Antibody Fv mutations against a Clostridium colicin immunity protein

Target, the colicin immunity protein from Clostridium: MNNKLSREELIDLVNIIMNSGVDSKTGKEYTDSEVIRMVQIFESNITSPDGSDLIFYPDLCGLKIDASAEEIVDAGLNYKAGENN

Starting Fv, numbered sequentially along each chain: VH: EVQLVESGGALVQPGRSLRLSCAASGFTFSSYRMHWVRQAPGKGLEWVSGISSKGTSAGYADSVKGRFTISRDNAKNSLYLQVNSLRAEDTALYYCVKKGSSPFEDENTPVYTNYWGQGTLVTVSS VL: DIVMTQFPLSLPVTPGEPASISCRSSQSPSNPRHPIFPDWYLQKPGQSPQLLIYLTSVQASGVPDRFSGSGSGTDFTLKISRVEAEDVGVYYCMQKSYPQTFGQGTRLEIK

Backbone model:
Amino acid sequence: MNNKLSREELIDLVNIIMNSGVDSKTGKEYTDSEVIRMVQIFESNITSPDGSDLIFYPDLCGLKIDASAEEIVDAGLNYKAGENN
Amino acid sequence: EVQLVESGGALVQPGRSLRLSCAASGFTFSSYRMHWVRQAPGKGLEWVSGISSKGTSAGYADSVKGRFTISRDNAKNSLYLQVNSLRAEDTALYYCVKKGSSPFEDENTPVYTNYWGQGTLVTVSS
Amino acid sequence: DIVMTQFPLSLPVTPGEPASISCRSSQSPSNPRHPIFPDWYLQKPGQSPQLLIYLTSVQASGVPDRFSGSGSGTDFTLKISRVEAEDVGVYYCMQKSYPQTFGQGTRLEIK
């Protein structure tokens, strides 16, 4: 019944994506196809229209170029449509 | 229906300036990053500039950095490109591009799409 | 900046036959947080470009199943399993790292 990942699960996912598909906690390496699937999972779990560009181009999405996985996930989850702040 | 209508292209001499505009409708403009992409006659696509949805961050291709300025007015649903110190190599059709995933997804799959305007022609003739 | 190089630059095909377009990045990004995941665009004659494939292999909305993308590292491929007359145009790969760059384009024509 749970179609959504938690905030912490999303942060873990983004950390793997940003580490070229390597889980730093376990050392497990994912294939490029698996990483692409993780990016799609990230996009399906956030409301921001920036989607995966939050990960790959954070500076063009209003984040710092060195934005953390937490900052990326929070930008994706806390997006409010139509707000100009 | 998403619409992007560019304007402001003209025939100008080298060293002159223009202001390109893009009027957007059919979507929540302030939610999306916007880009300018240009295409010289008979040539390929070249990314020129991009701007964040709130207008707080912008990027530029090296070929235009320092001469071009991207901006947006979210209250007017408008994107702009100020093009200064124009050179012959800036001659191109300039496209306004909306990027970003759909904010309205079905329960199963996000929708990713881009929309491009029809372009506005800048001709720099020596 | 990352240079995206396409092969071939011109691709005449017979309708109903497959087509394949290659795209190669000049190298990994200078700050490689992620692999290169290029997008593919088609510009039909007299039209604005349209997105076909994003993230290397994911079809954009409304794109026929005959279009597929693959690749990893620095080498990427767009395939058309059976070319139709409406597929004529110029195909571009594009890498999304700042500054974004397009390949030079591959012109697909019916021979």

All structures and effects here were predicted, and none came from a binding measurement.

Round 1. Changing G to S at heavy position 59 made no predicted difference. Both residues only grazed target L60 from CDR-H2. Heavy R33 and S52 lost packing against target D50 and C61, respectively, at no apparent cost. The starting design remained the baseline.

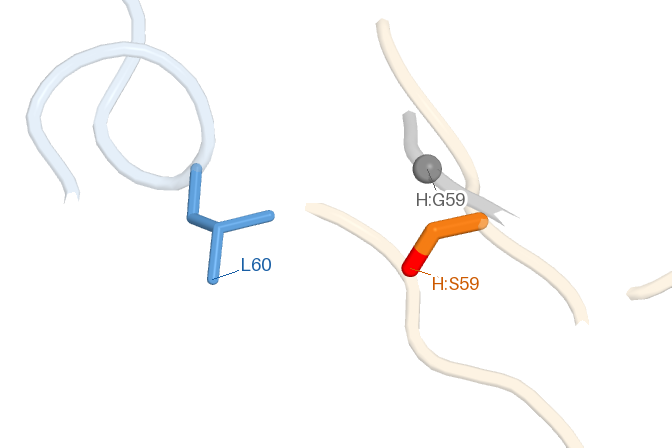
Heavy G to S at position 59 beside target L60, with the old side chain gray, the new one orange and the target blue. Throughout, dashed lines are the polar contacts of just the one model drawn; the text follows the consensus of the predictions, so the two can differ.

Round 2. Three mutations, G to A at heavy position 59, P to F at heavy 110 and L to E at light 55, were together expected to hurt and were dropped. Heavy P110 had rested on target E43 and S44, and light L55 on target V39. A charge beside that valine may have been unfavorable, but the complex could not be modelled reliably, leaving the cause open.

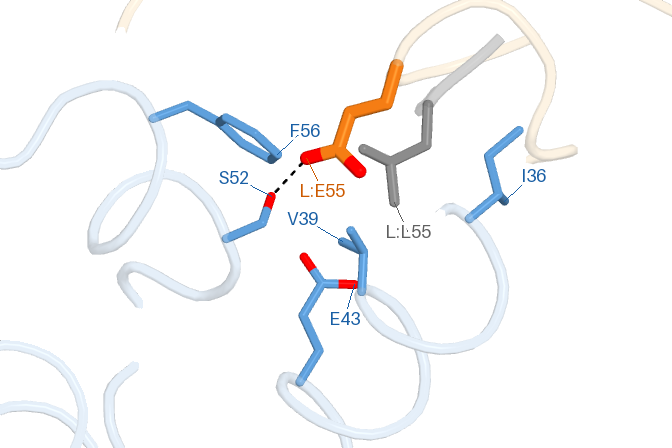
Light L to E at position 55, with target I36, V39, E43, S52 and F56.

Round 3. S to Q at heavy position 57 left the score about level and was not kept. The CDR-H2 serine had hydrogen-bonded to the backbone of target D59, whereas the longer glutamine lay against target G62, apparently an even trade.

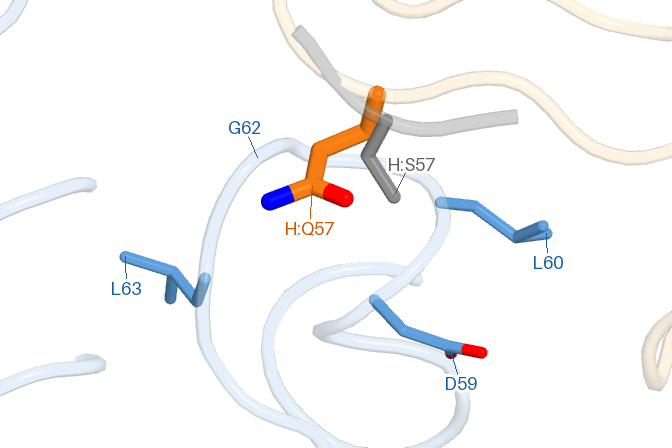
Heavy S to Q at position 57 near target D59, L60 and G62.

Round 4. S to L at heavy position 101 gave a predicted gain and became the baseline. This CDR-H3 position kept its backbone hydrogen bond to target P49, while leucine added packing against target E43, P49 and G51. The larger nonpolar side chain probably covered surface that serine had left open. Heavy N108 also picked up a contact with target N2.

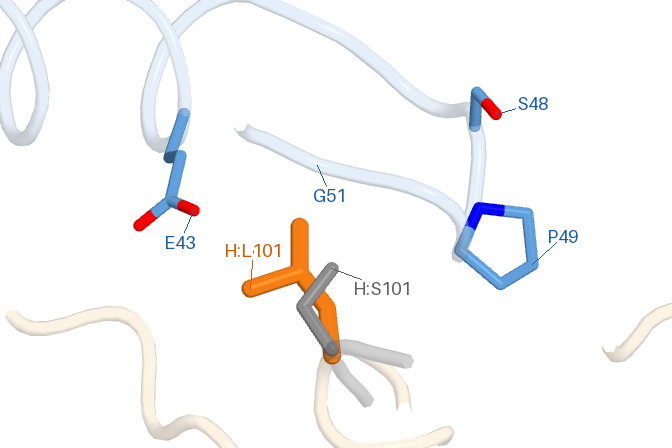
Heavy S to L at position 101, with target E43, P49 and G51.

Round 5. Combining L to I at heavy position 101, N to V at light 31 and K to D at light 96 produced a large predicted loss, and the set was discarded. Light N31 had made no stable contact, while light K96 had leaned on target Y57. An aspartate there might have been repelled by nearby target D53, but without a trustworthy model no single mutation could be blamed.

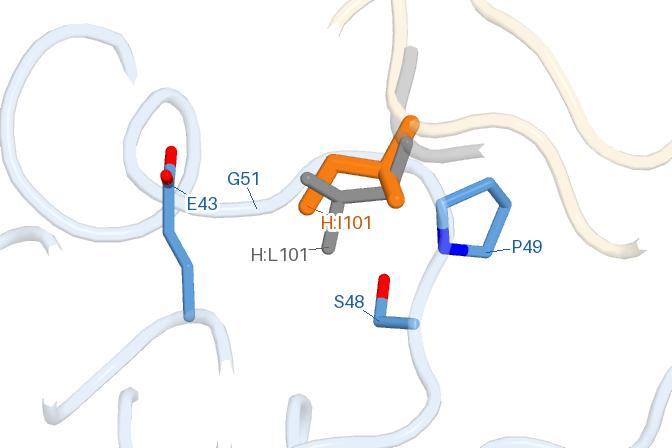
Heavy L to I at position 101 near target E43, P49 and G51.

Round 6. With R to K at light position 33, the prediction hardly moved, so arginine stayed. Lysine in CDR-L1 still touched target M18 but lacked the hydrogen bonds to the backbones of target M18 and A67. Heavy N108 also left target N2. These contacts seemed to matter little.

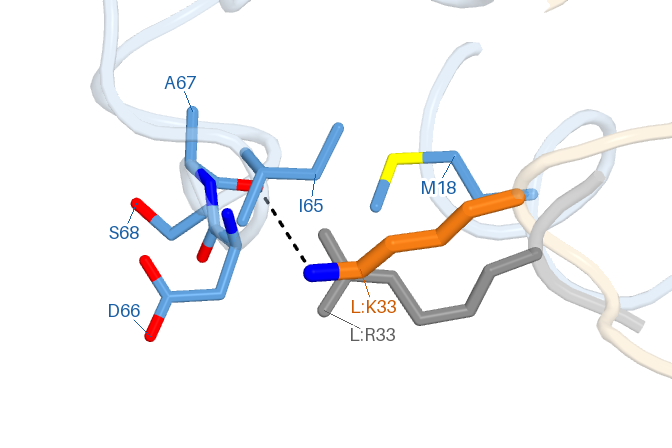
Light R to K at position 33 beside target M18 and A67.

Round 7. K to F at light position 96 was inferior by the score and was rejected. Phenylalanine kept this CDR-L3 position against target Y57 and even added a hydrogen bond to it through the light backbone, so the contacts did not explain the loss. Removing a positive charge near target D53 was one possible cause.

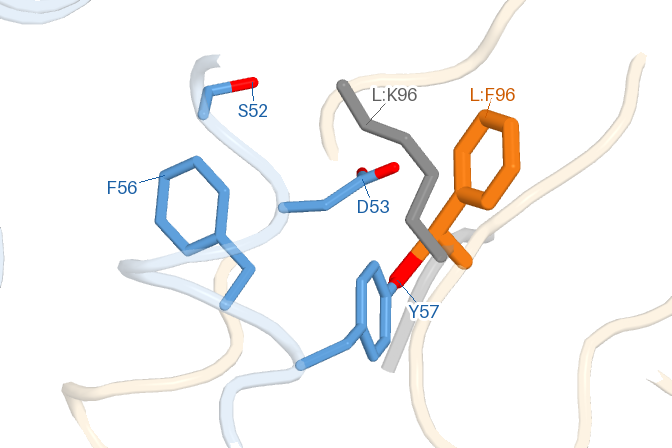
Light K to F at position 96, with target D53, F56 and Y57.

Round 8. P to F at light position 29 was predicted to be neutral and was set aside. Neither residue in this CDR-L1 position engaged the target consistently. Light H34 replaced light P35 against target F56, and heavy N108 lost target N2, with no net effect.

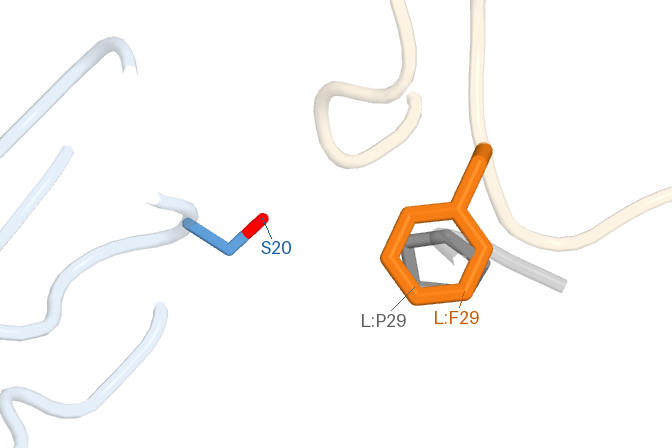
Light P to F at position 29 near target S20.

Round 9. R to M at heavy position 33 was expected to help and was carried forward. The CDR-H1 arginine had formed a salt bridge with target D53 and packed against target D50, D53, L60 and C61. Methionine kept only the packing on D53 and L60, while light F37 gained target D32 and light P35 lost target F56. Burying arginine's charge beside a leucine may have cost more than the salt bridge repaid.

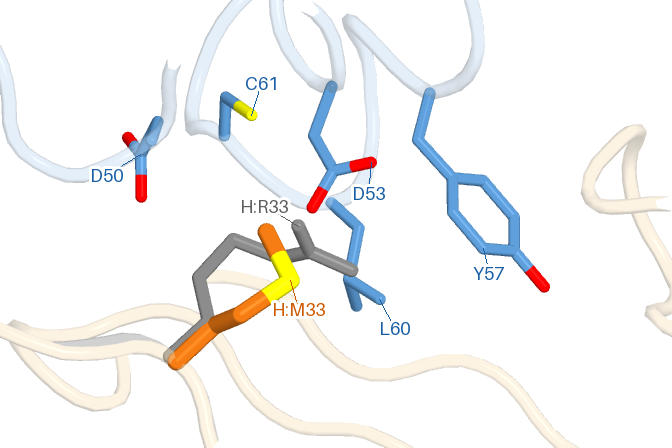
Heavy R to M at position 33 among target D50, D53, L60 and C61.

Round 10. Three light mutations, V to I at position 58, K to R at 96 and Y to S at 98, were jointly superior by the score and entered the baseline. Light I58 in CDR-L2 extended the packing from target Q40 to I36. Light R96 exchanged lysine's contact with target F56 for a hydrogen bond to target S52 and a salt bridge with D53. Light S98 touched target Y57, as tyrosine had. Both the added packing and the charge pairing could have contributed.

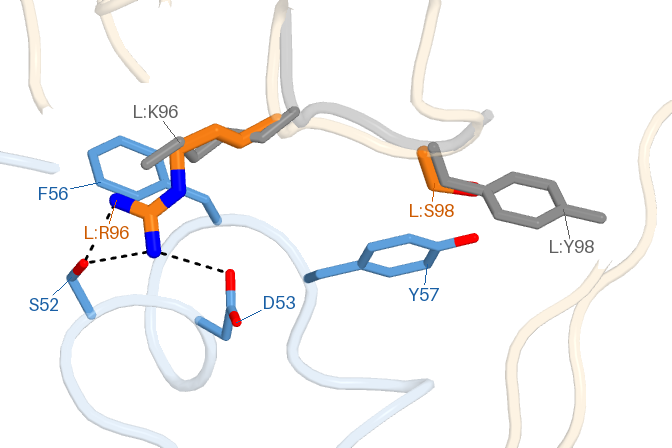
Light K to R at position 96 and Y to S at 98, with target S52, D53, F56 and Y57.

Round 11. Q to P at light position 100 brought neither a predicted gain nor a loss, and the baseline held. Both CDR-L3 residues lay against target Y57, suggesting that glutamine's amide was dispensable. New contacts from light L55 and R96 to target F56 added no evident benefit.

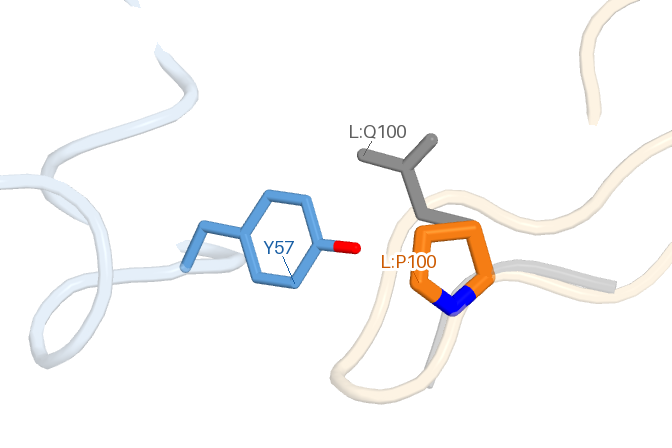
Light Q to P at position 100 beside target Y57.

Round 12. M to S at heavy position 33 scored about the same, and methionine was retained. Serine gave up the packing on target D53 and L60 and only brushed D50 and L60, while heavy S57 gained a hydrogen bond to the backbone of target G62. This suggested that round 9 owed more to removing arginine than to methionine's packing.

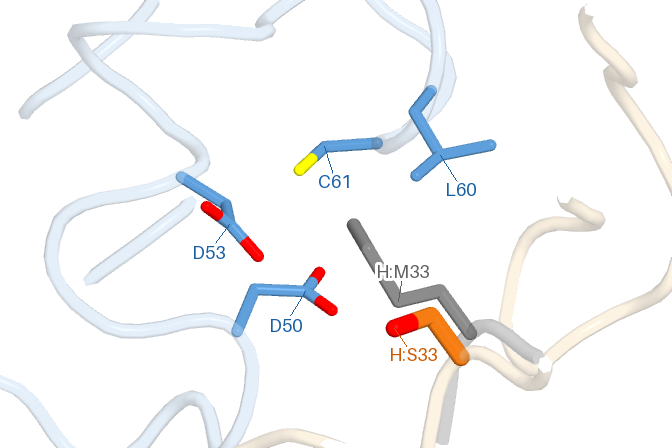
Heavy M to S at position 33, with target D50, D53 and L60.

Round 13. No predicted change followed S to D at heavy position 30, which was not adopted. The CDR-H1 serine had no persistent partner, and aspartate only skimmed target G82, E83 and N84 near the C terminus, probably too loosely to matter.

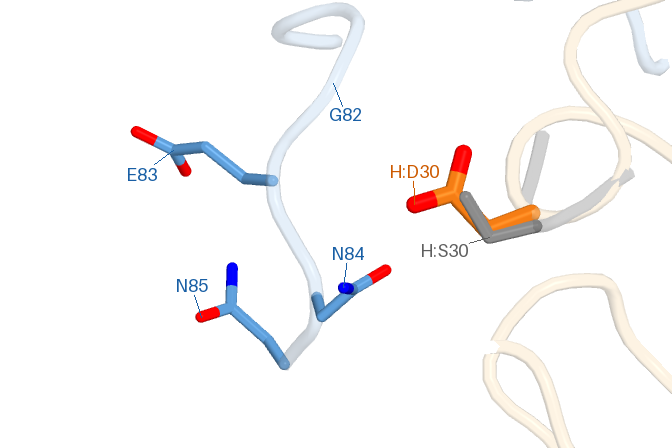
Heavy S to D at position 30 near target G82, E83 and N84.

Round 14. L to V at heavy position 101 was comparable by the score, so leucine stayed. Valine lost target E43 and G51 but preserved the packing and backbone hydrogen bond with target P49. Nonpolar contact with that proline therefore looked like the useful part of round 4.

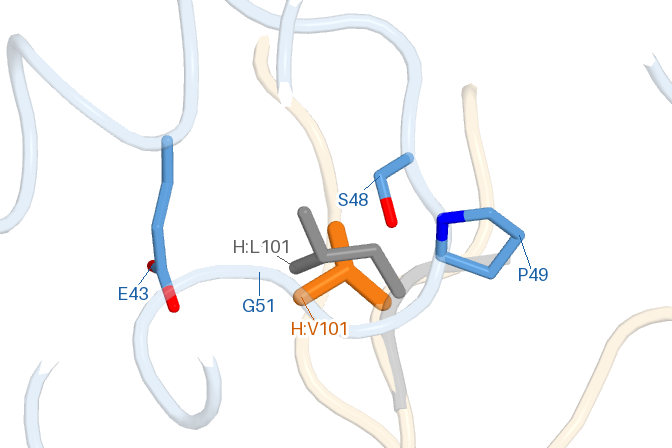
Heavy L to V at position 101 beside target E43, P49 and G51.

Round 15. Together, S to D at heavy position 31, S to Y at light 98 and Q to P at light 100 were expected neither to help nor to hurt, and none was kept. Heavy D31 in CDR-H1 preserved serine's hydrogen bond to target Y79, added another to the backbone of G82, and packed on Y79 and A81. Both light positions stayed against target Y57, and light L55 and R96 gained target F56. The extra contacts did not translate into a better prediction.

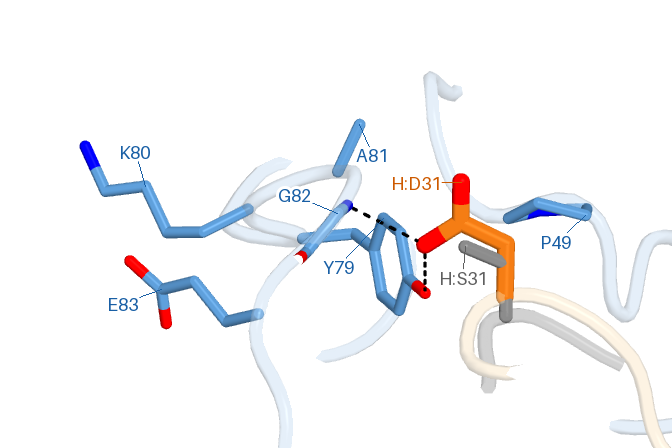
Heavy S to D at position 31, with target Y79, A81 and G82.

Round 16. S to D at heavy position 31, K to R at heavy 99 and S to E at light 57 yielded a predicted gain and formed the new baseline. Heavy D31 repeated its round 15 contacts. In CDR-H3, heavy R99 made a salt bridge with target D53, where lysine had found no regular partner. In CDR-L2, light E57 hydrogen-bonded to target S33 and packed on S33 and I36, the latter only grazed by serine. Heavy K54 also gained a hydrogen bond and packing with target Y79, and light R96 reached target F56. Since heavy D31 had already appeared in a neutral set, the other mutations were likelier contributors, though neither was isolated.

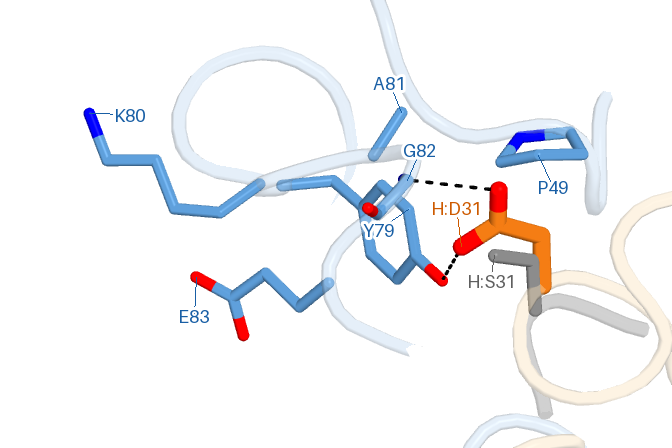
Heavy S to D at position 31 near target P49, Y79, A81 and G82.

Round 17. The combination of S to K at heavy position 57, Y to V at light 54 and S to H at light 97 was level by the score and was not taken up. Heavy K57 moved its hydrogen bond from the backbone of target D59 to that of L63 and packed on D59 and G62. Light H97 settled against target F56, which serine had scarcely reached. In the framework, light V54 lost tyrosine's hydrogen bonds to target E43 and S52 and its packing on E43. Heavy Y112 took over at target E43 and heavy P110 gained target Q40, perhaps compensating.

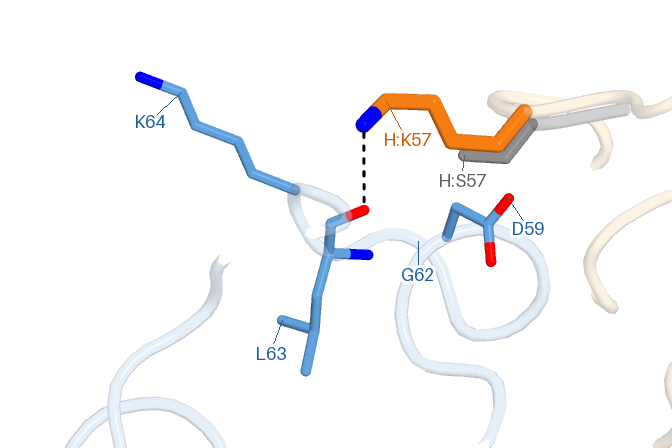
Heavy S to K at position 57, with target D59, G62 and L63.

Round 18. R to Y at heavy position 99 was expected to hurt, and arginine was kept. Tyrosine lost the salt bridge with target D53 and found no lasting replacement, while light R96 slipped off target F56. The uncharged ring apparently could not substitute for arginine beside the aspartate.

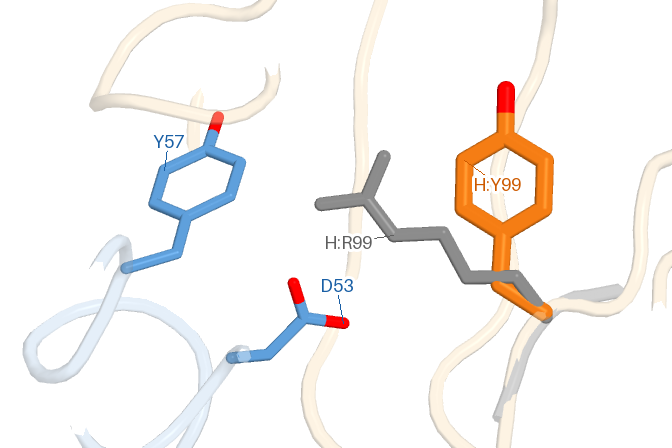
Heavy R to Y at position 99 beside target D53 and Y57.

The round 16 design was the best overall, far superior to the start by the score and with a confidently predicted interface. It carried heavy D31, M33, R99 and L101 and light E57, I58, R96 and S98.

Final Fv: VH: EVQLVESGGALVQPGRSLRLSCAASGFTFSDYMMHWVRQAPGKGLEWVSGISSKGTSAGYADSVKGRFTISRDNAKNSLYLQVNSLRAEDTALYYCVKRGLSPFEDENTPVYTNYWGQGTLVTVSS VL: DIVMTQFPLSLPVTPGEPASISCRSSQSPSNPRHPIFPDWYLQKPGQSPQLLIYLTEIQASGVPDRFSGSGSGTDFTLKISRVEAEDVGVYYCMQRSSPQTFGQGTRLEIK

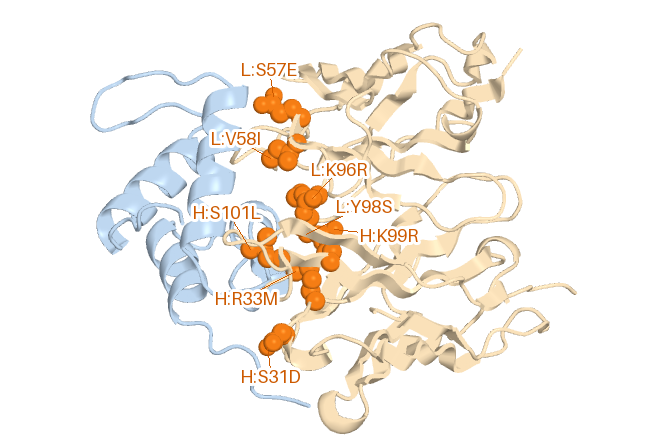
The final complex, with the target pale blue, the Fv pale orange and side chains that differ from the start as orange spheres.

The predictions favored positive charge at heavy 99 and light 96, where arginines both paired with target D53. Aromatic replacements at either position were predicted losses, and aspartate at light 96 belonged to a strongly disfavored set. Charge placement mattered, since heavy 33 fared better with uncharged methionine, or about equally with serine, than with arginine. At heavy 101, the predictions favored an aliphatic residue, leucine or valine, against target P49, with the backbone hydrogen bond intact.

The best model also covered target V35, I36, V39 and F56 with nonpolar light F37, L55 and I58, so a charge at light 55 remained suspect. Polar contacts ran from light E57 to target S33 and from heavy D31 and K54 to target Y79, although their individual value was unresolved. The mutations tried at heavy 30 and 57 and light 29, 33 and 100 offered no predicted advantage.